Researcher: The target is 28S ribosomal protein S11 from Schistocephalus solidus.

Target sequence: MNAVYGTQAFHELPIVHIYATRNNTKISLTDCNGRCLCGTTCGVEGFRNARKQTTVAAQTVGISIGLKAQKLGISTVRVKLRGLGLNRSTLSGMVLSGLKIVSLTDDTPINYGMGRRPKKTPRK

Starting minibinder: HLMEHLHMYKMIYEWLKEQLGNIEAYFDDENYYILIRASNEKDVIEMHLNNSKEQYELMKKWLQQQ

This is the structural model for those sequences.
Amino acid sequence: MNAVYGTQAFHELPIVHIYATRNNTKISLTDCNGRCLCGTTCGVEGFRNARKQTTVAAQTVGISIGLKAQKLGISTVRVKLRGLGLNRSTLSGMVLSGLKIVSLTDDTPINYGMGRRPKKTPRK
Amino acid sequence: HLMEHLHMYKMIYEWLKEQLGNIEAYFDDENYYILIRASNEKDVIEMHLNNSKEQYELMKKWLQQQ
Repeated sequence: MNAVYGTQAFHELPIVHIYATRNNTKISLTDCNGRCLCGTTCGVEGFRNARKQTTVAAQTVGISIGLKAQKLGISTVRVKLRGLGLNRSTLSGMVLSGLKIVSLTDDTPINYGMGRRPKKTPRK
Repeated sequence: HLMEHLHMYKMIYEWLKEQLGNIEAYFDDENYYILIRASNEKDVIEMHLNNSKEQYELMKKWLQQQ
């Protein structure tokens, strides 16, 4: 049944979370409230060691999450990026799998890697 | 690290350009926030950048040259 509201509103869309480091890509699919629906990593997809750092590994992770989303009936997503990995390759994989991306948000903390402040008193 | 973060933004900008073609950038100098809106006749993707001041200034300068 195709109701007038057959697609979800923006705030109701599932979210793909890409957690990318130089050594690995981890991806999860959640509902709009952050409840995990599925996920994968380069290791789950069969990549090991330095191969996790390749564009192919990142793209494969993107394709895999898109296929998993389709099995759940999900075709349109928001994306949140955290970390400085091979995000372009992962995004391309998601598009290749048939996901429609409507939003990209960089969720990397502003003080990433610099978040500590000295709070200790000097020692004698 | 700053240069790596900036490089990642530029790579995603170019990816958006490849996907959709039309790109507009909107700047919030008060909050160091950048919105990049990529579109074509059918689709729109909005990219939301959360920046330090230094990263904001460098990325804004780069985007204004595109």

All structures and binding effects here are computed, and would need confirming by experiment.

The first candidate edits the binder's Trp15 to Glu and Ser52 to Asp. Trp15, in the first helix, lies against the target's Arg88, Leu91 and Val95 and hydrogen-bonds to Ser92. Ser52, in a loop, grazes the target's Ile110. Does the predicted hold change?

Modeller: Yes, it weakens sharply, and the starting design remains the parent. No reliable bound arrangement emerges. Putting a charge on a largely hydrophobic patch is a plausible cause, but the edits can't be separated.

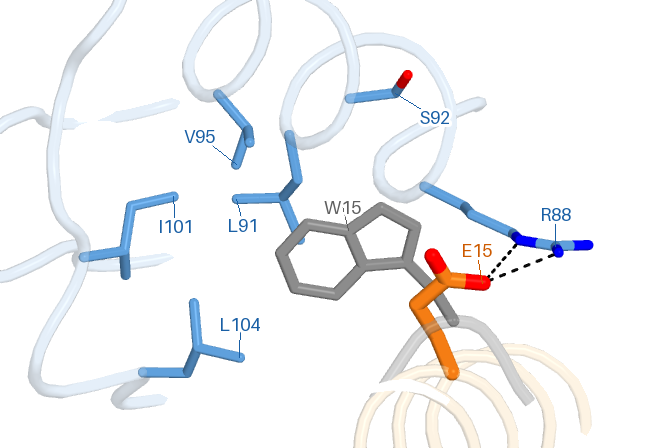
Trp15 to Glu near the target's Arg88, Leu91 and Val95, with the old side chain gray, the new one orange and target residues blue. The close-ups each come from a single predicted structure, whose polar contacts are dashed; the text counts only contacts that most of the models share.

Researcher: Consider His5 to Ala with Ile45 to Phe. His5, in the first helix, touches the target's Leu84 and Thr108 and hydrogen-bonds to Asp106. Ile45, in the third strand, meets the target's Ile101 and Leu104. What do you predict?

Modeller: Probably weaker engagement, so the parent stays. Ala5 only brushes Leu84. Phe45 spreads across target residues 101 to 104 and the helix picks up the target's Leu86, but the binder's Leu16 and Met47 leave Leu104. The missing hydrogen bond or the bulkier ring could be responsible.

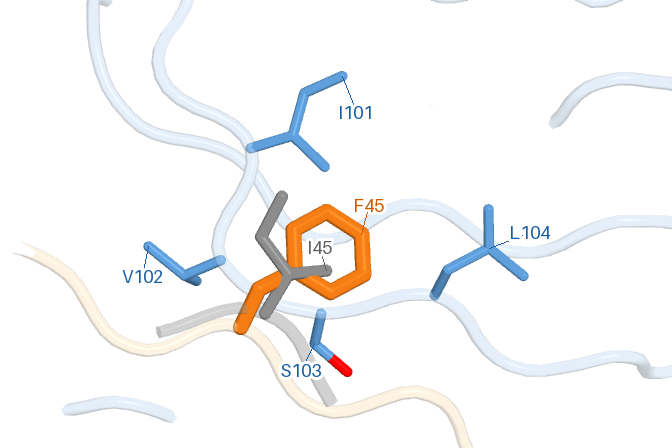
Ile45 to Phe beside the target's Ile101, Val102, Ser103 and Leu104.

Researcher: The binder's helical Glu4 just reaches the target's Leu84. Does Glu4 to Arg hurt or help predicted binding?

Modeller: Neither, and it isn't kept. Arg4 rests more fully against Leu84, presumably using its long hydrocarbon stem, to little effect.

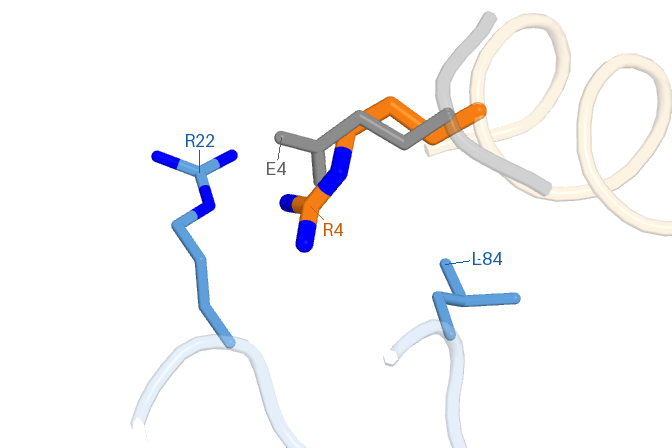
Glu4 to Arg near the target's Arg22 and Leu84.

Researcher: Take Ile12 to Tyr with Leu49 to Gln. Helical Ile12 lightly touches the target's Leu81, Asn87 and Leu104, while Leu49, in the third strand, skims Asp106. Is this worth pursuing?

Modeller: No, it is predicted to bind worse. Tyr12 meets Leu81 and Leu91, and Gln49 meets Asp106, but the binder's His5 and Tyr9 lose their hydrogen bonds to Asp106. That loss may outweigh the added packing, whichever edit causes it.

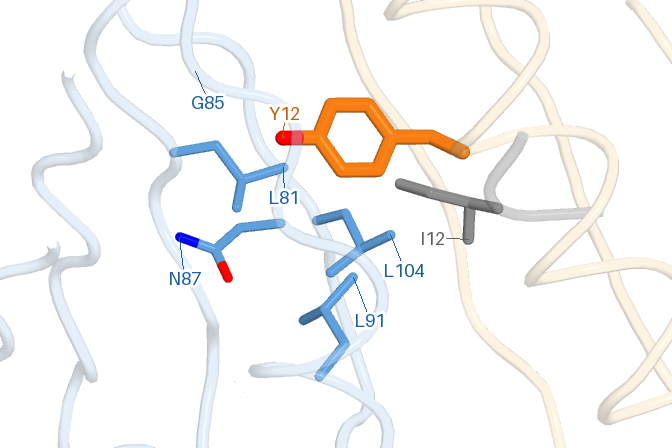
Ile12 to Tyr among the target's Leu81, Asn87, Leu91 and Leu104.

Researcher: With Ile45 to Val alone, trimming the side chain that meets the target's Ile101 and Leu104, does the candidate bind less well than the parent?

Modeller: Yes, less well in the prediction, so Ile45 stays. Valine keeps Leu104 but loses Ile101. Being one carbon shorter, it probably can't span both.

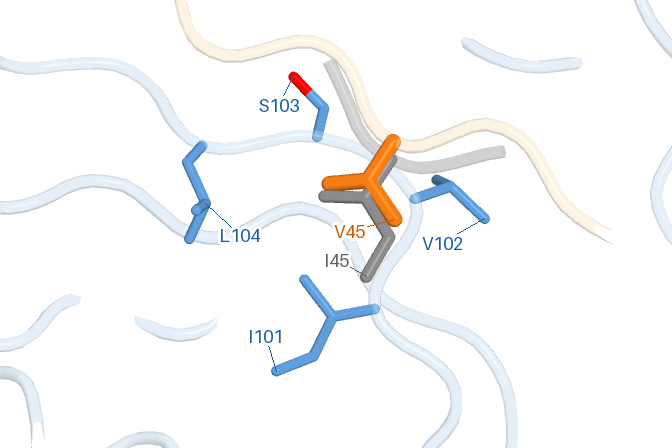
Ile45 to Val by the target's Ile101 and Leu104.

Researcher: The binder's loop residue Asp43 forms a salt bridge with the target's Lys100. If we swap in Asp43 to Ile, does it hold on differently?

Modeller: Yes, the modelled hold loosens, and the edit is dropped. Ile43 finds no lasting contact, probably because a hydrocarbon offers nothing to lysine's positive charge.

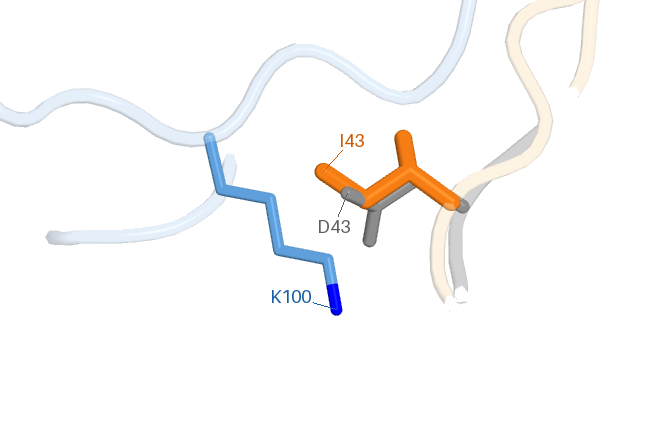
Asp43 to Ile near the target's Lys100.

Researcher: Met11, in the binder's first helix, makes glancing contact with the target's Arg88. Predict the consequence of Met11 to Glu.

Modeller: Probably stronger engagement, and this becomes the parent. Glu11 forms a salt bridge with Arg88, which already pairs with the binder's Glu18. A negative charge likely makes better use of that arginine than neutral methionine does.

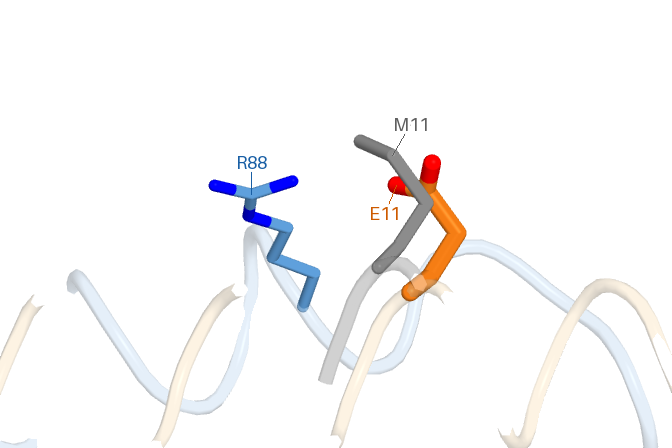
Met11 to Glu beside the target's Arg88.

Researcher: Does Trp15 to His hurt or help? The tryptophan covers the target's Arg88, Leu91 and Val95 and bonds to Ser92.

Modeller: It hurts predicted binding badly, so Trp15 stays. His15 touches Arg88, Leu91 and Ser92, but loses Val95 and the hydrogen bond. The binder's Glu11 and Ile12 gain some packing, yet the smaller ring apparently covers too little of this target helix.

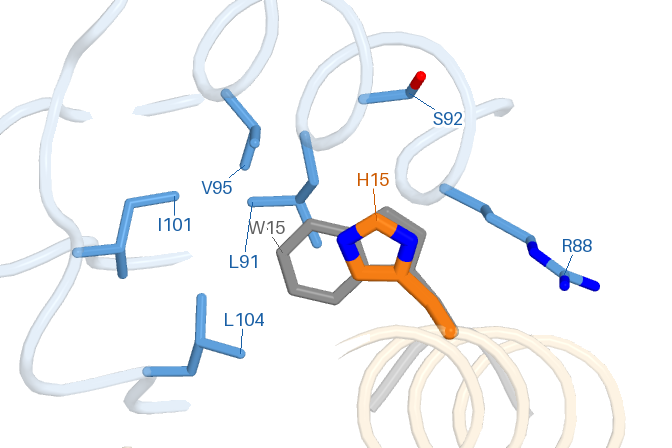
Trp15 to His against the target's Arg88, Leu91, Ser92 and Val95.

Researcher: Now pair Glu4 to Arg with Tyr9 to Arg. In this parent, Glu4 makes a salt bridge with the target's Arg22, and Tyr9, on the same helix, touches and hydrogen-bonds to the target's Asp106. Worth pursuing?

Modeller: Yes, it is expected to bind better, and both edits enter the parent. Arg9 forms a salt bridge with Asp106. Arg4 lies on Leu84 but brings a like charge near Arg22. Since Arg4 alone changed little earlier, the new charge pair is the likelier cause, though Arg9 isn't tested alone.

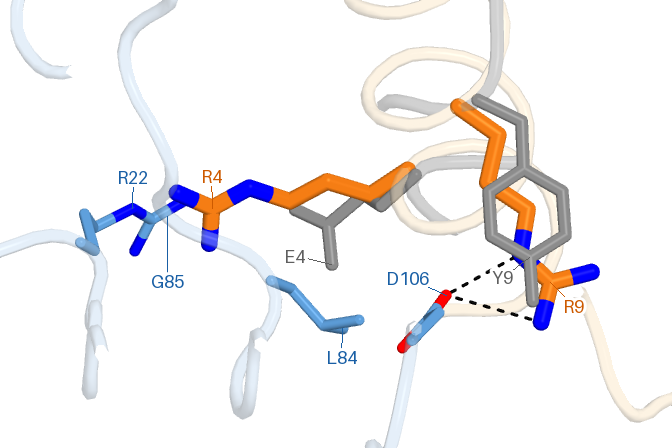
Glu4 to Arg and Tyr9 to Arg near the target's Arg22, Leu84 and Asp106.

Researcher: The binder's Ile12 now sits against the target's Leu86. Does Ile12 to Arg bind less well than the parent?

Modeller: Yes, far less well by prediction, and it is discarded. Arg12 touches the target's Leu81, hydrogen-bonds to Asn87 and pairs with Asp106. However, the binder's Ile45 loses the target's Leu104, and His48 loses Thr105. As in the Tyr12 candidate, a larger side chain may gain contacts while unsettling others.

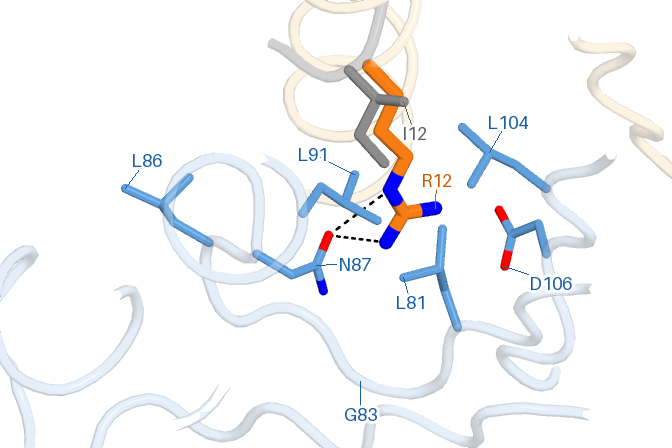
Ile12 to Arg among the target's Leu81, Leu86, Asn87 and Asp106.

Researcher: Glu14, in the binder's first helix, only skirts the target's Arg88. Does Glu14 to Tyr change the hold?

Modeller: Yes, it is modelled to hold on better, making this the new parent. Tyr14 touches Arg88 just as lightly, so the contacts don't explain the gain.

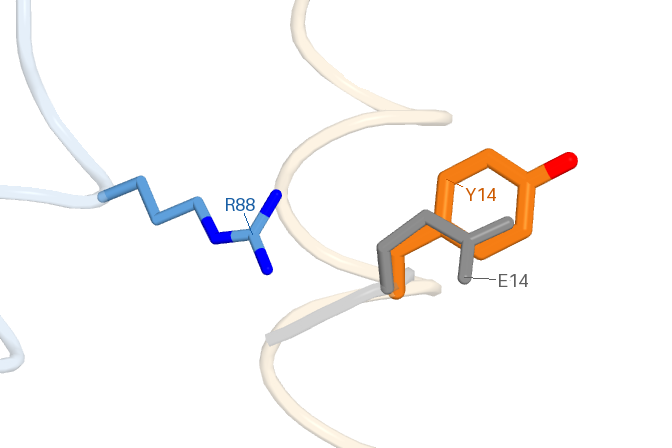
Glu14 to Tyr near the target's Arg88.

Researcher: What do you predict for Trp15 to Thr, replacing the ring that engages the target's Arg88, Leu91, Ser92 and Val95?

Modeller: Probably much weaker engagement, so the parent stands. Thr15 offers only a hydrogen bond to Arg88, and the binder's Ile12, Ile45 and Met47 lose packing too. The large ring may help seat the wider interface.

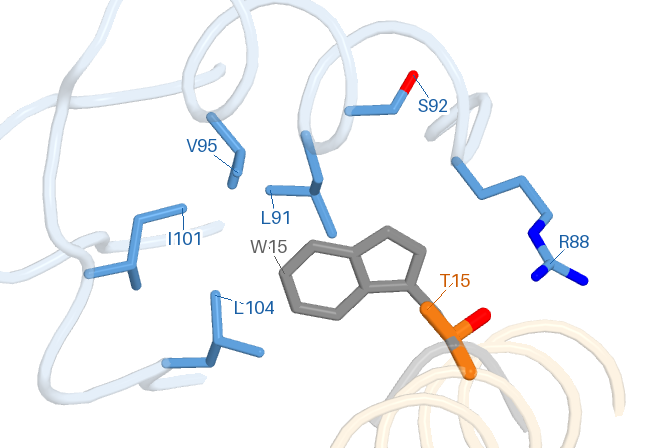
Trp15 to Thr facing the target's Arg88, Leu91 and Val95.

Researcher: The binder's Arg9 pairs with the target's Asp106. Does Arg9 to Ile hurt or help?

Modeller: It hurts predicted binding, and Arg9 is retained. Ile9 touches Asp106, as the binder's Leu49 now does, but neither can bond to its carboxylate. Tyrosine offered a hydrogen bond and arginine a salt bridge, suggesting this position needs a polar partner for the aspartate.

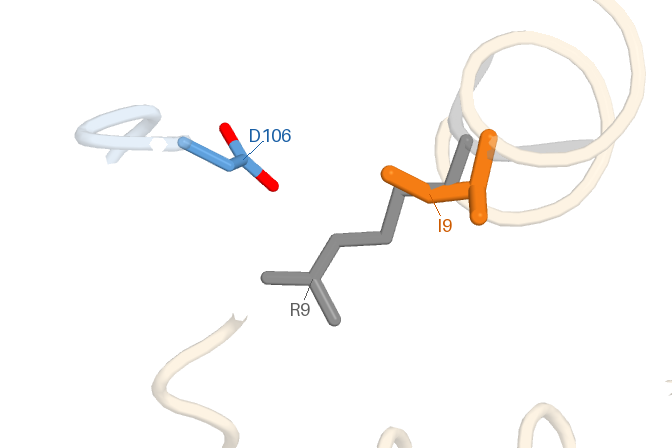
Arg9 to Ile beside the target's Asp106.

Researcher: Is Trp15 to Asp worth pursuing? It puts an acid where the ring meets the target's Arg88, Leu91, Ser92 and Val95.

Modeller: No, computed binding is far worse. Asp15 forms a salt bridge with Arg88, but the binder's Glu18 loses its own, and the contacts with Leu91, Ser92 and Val95 vanish. A charge pair seemingly can't replace broad hydrophobic coverage.

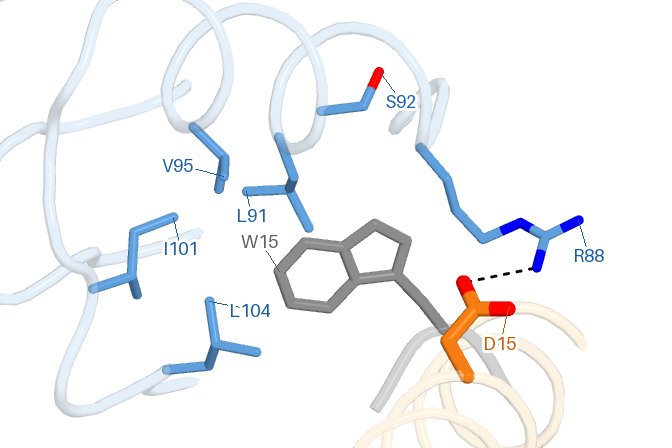
Trp15 to Asp near the target's Arg88, Leu91 and Val95.

Researcher: The binder's Leu49 hardly touches the target's Asp106. Does Leu49 to Trp bind less well than the parent?

Modeller: Yes, it is predicted to, so Leu49 stays. Trp49 makes the same faint contact, which leaves the decline unexplained.

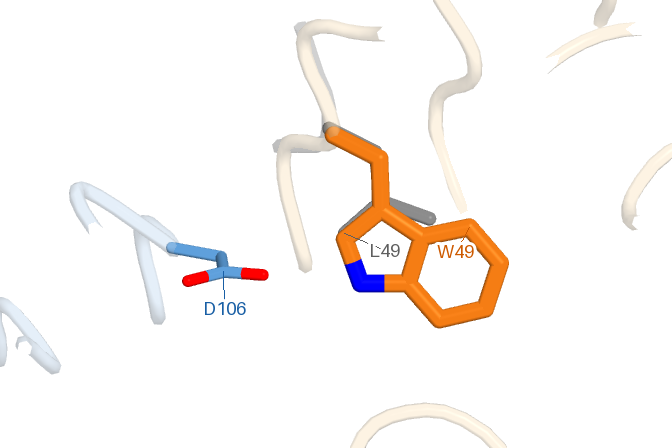
Leu49 to Trp near the target's Asp106.

Researcher: With Trp15 to Val, a small hydrophobic group replaces the ring on the target's Arg88, Leu91, Ser92 and Val95. Does the hold change?

Modeller: Yes, the predicted hold is much weaker, and the parent is kept. Of those residues, Val15 reaches only Arg88. Hydrophobic character apparently isn't enough without tryptophan's size.

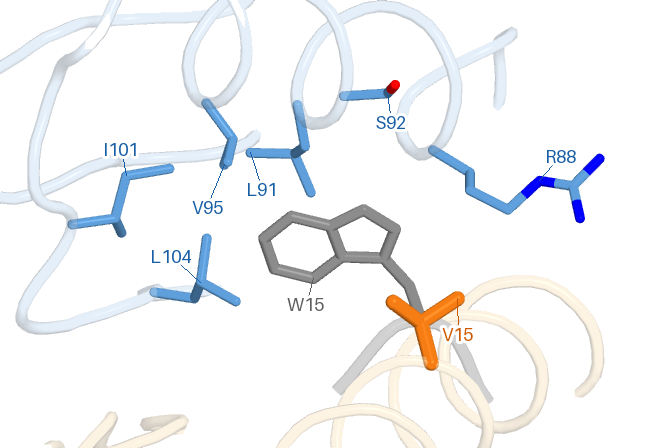
Trp15 to Val opposite the target's Arg88, Leu91 and Val95.

Researcher: Which design is best overall?

Modeller: The one carrying Glu4 to Arg, Tyr9 to Arg, Met11 to Glu and Glu14 to Tyr. It is predicted to bind far better than the start, with a confidently modelled interface.

Final minibinder: HLMRHLHMRKEIYYWLKEQLGNIEAYFDDENYYILIRASNEKDVIEMHLNNSKEQYELMKKWLQQQ

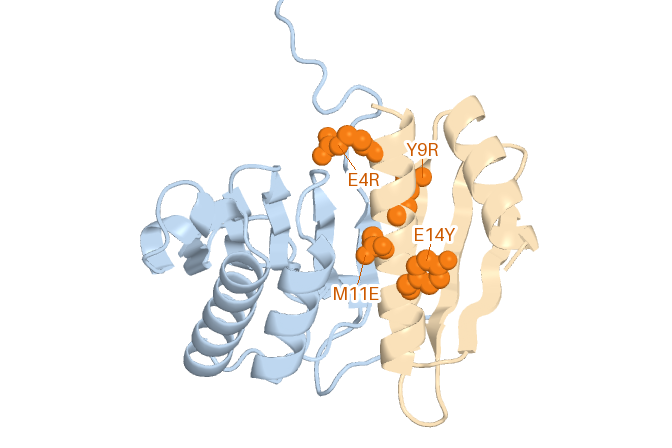
The final complex, with the target pale blue, the binder pale orange and side chains that differ from the start as orange spheres.

Researcher: What does this target want from a binder?

Modeller: The predictions favor tryptophan at binder position 15, covering the target's Arg88, Leu91 and Val95 and bonding to Ser92. Every candidate replacing it fares far worse. They also favor complementary charges: the binder's Glu11 and Glu18 at Arg88, Asp43 at Lys100, and Arg9 at Asp106, where His5 adds a hydrogen bond.

The binder's third strand pairs with target residues 102 to 106 through backbone hydrogen bonds from Glu46 and His48, while Ile45, Met47 and helical Leu16 gather on the target's Leu104. Tyrosine is preferred to glutamate at binder position 14, for unclear reasons.

The predictions argue against shrinking binder positions 15 or 45, adding bulk at 12 or 49, and replacing the charges at 9 or 43 with hydrocarbon. They favor new salt bridges only where the existing packing survives.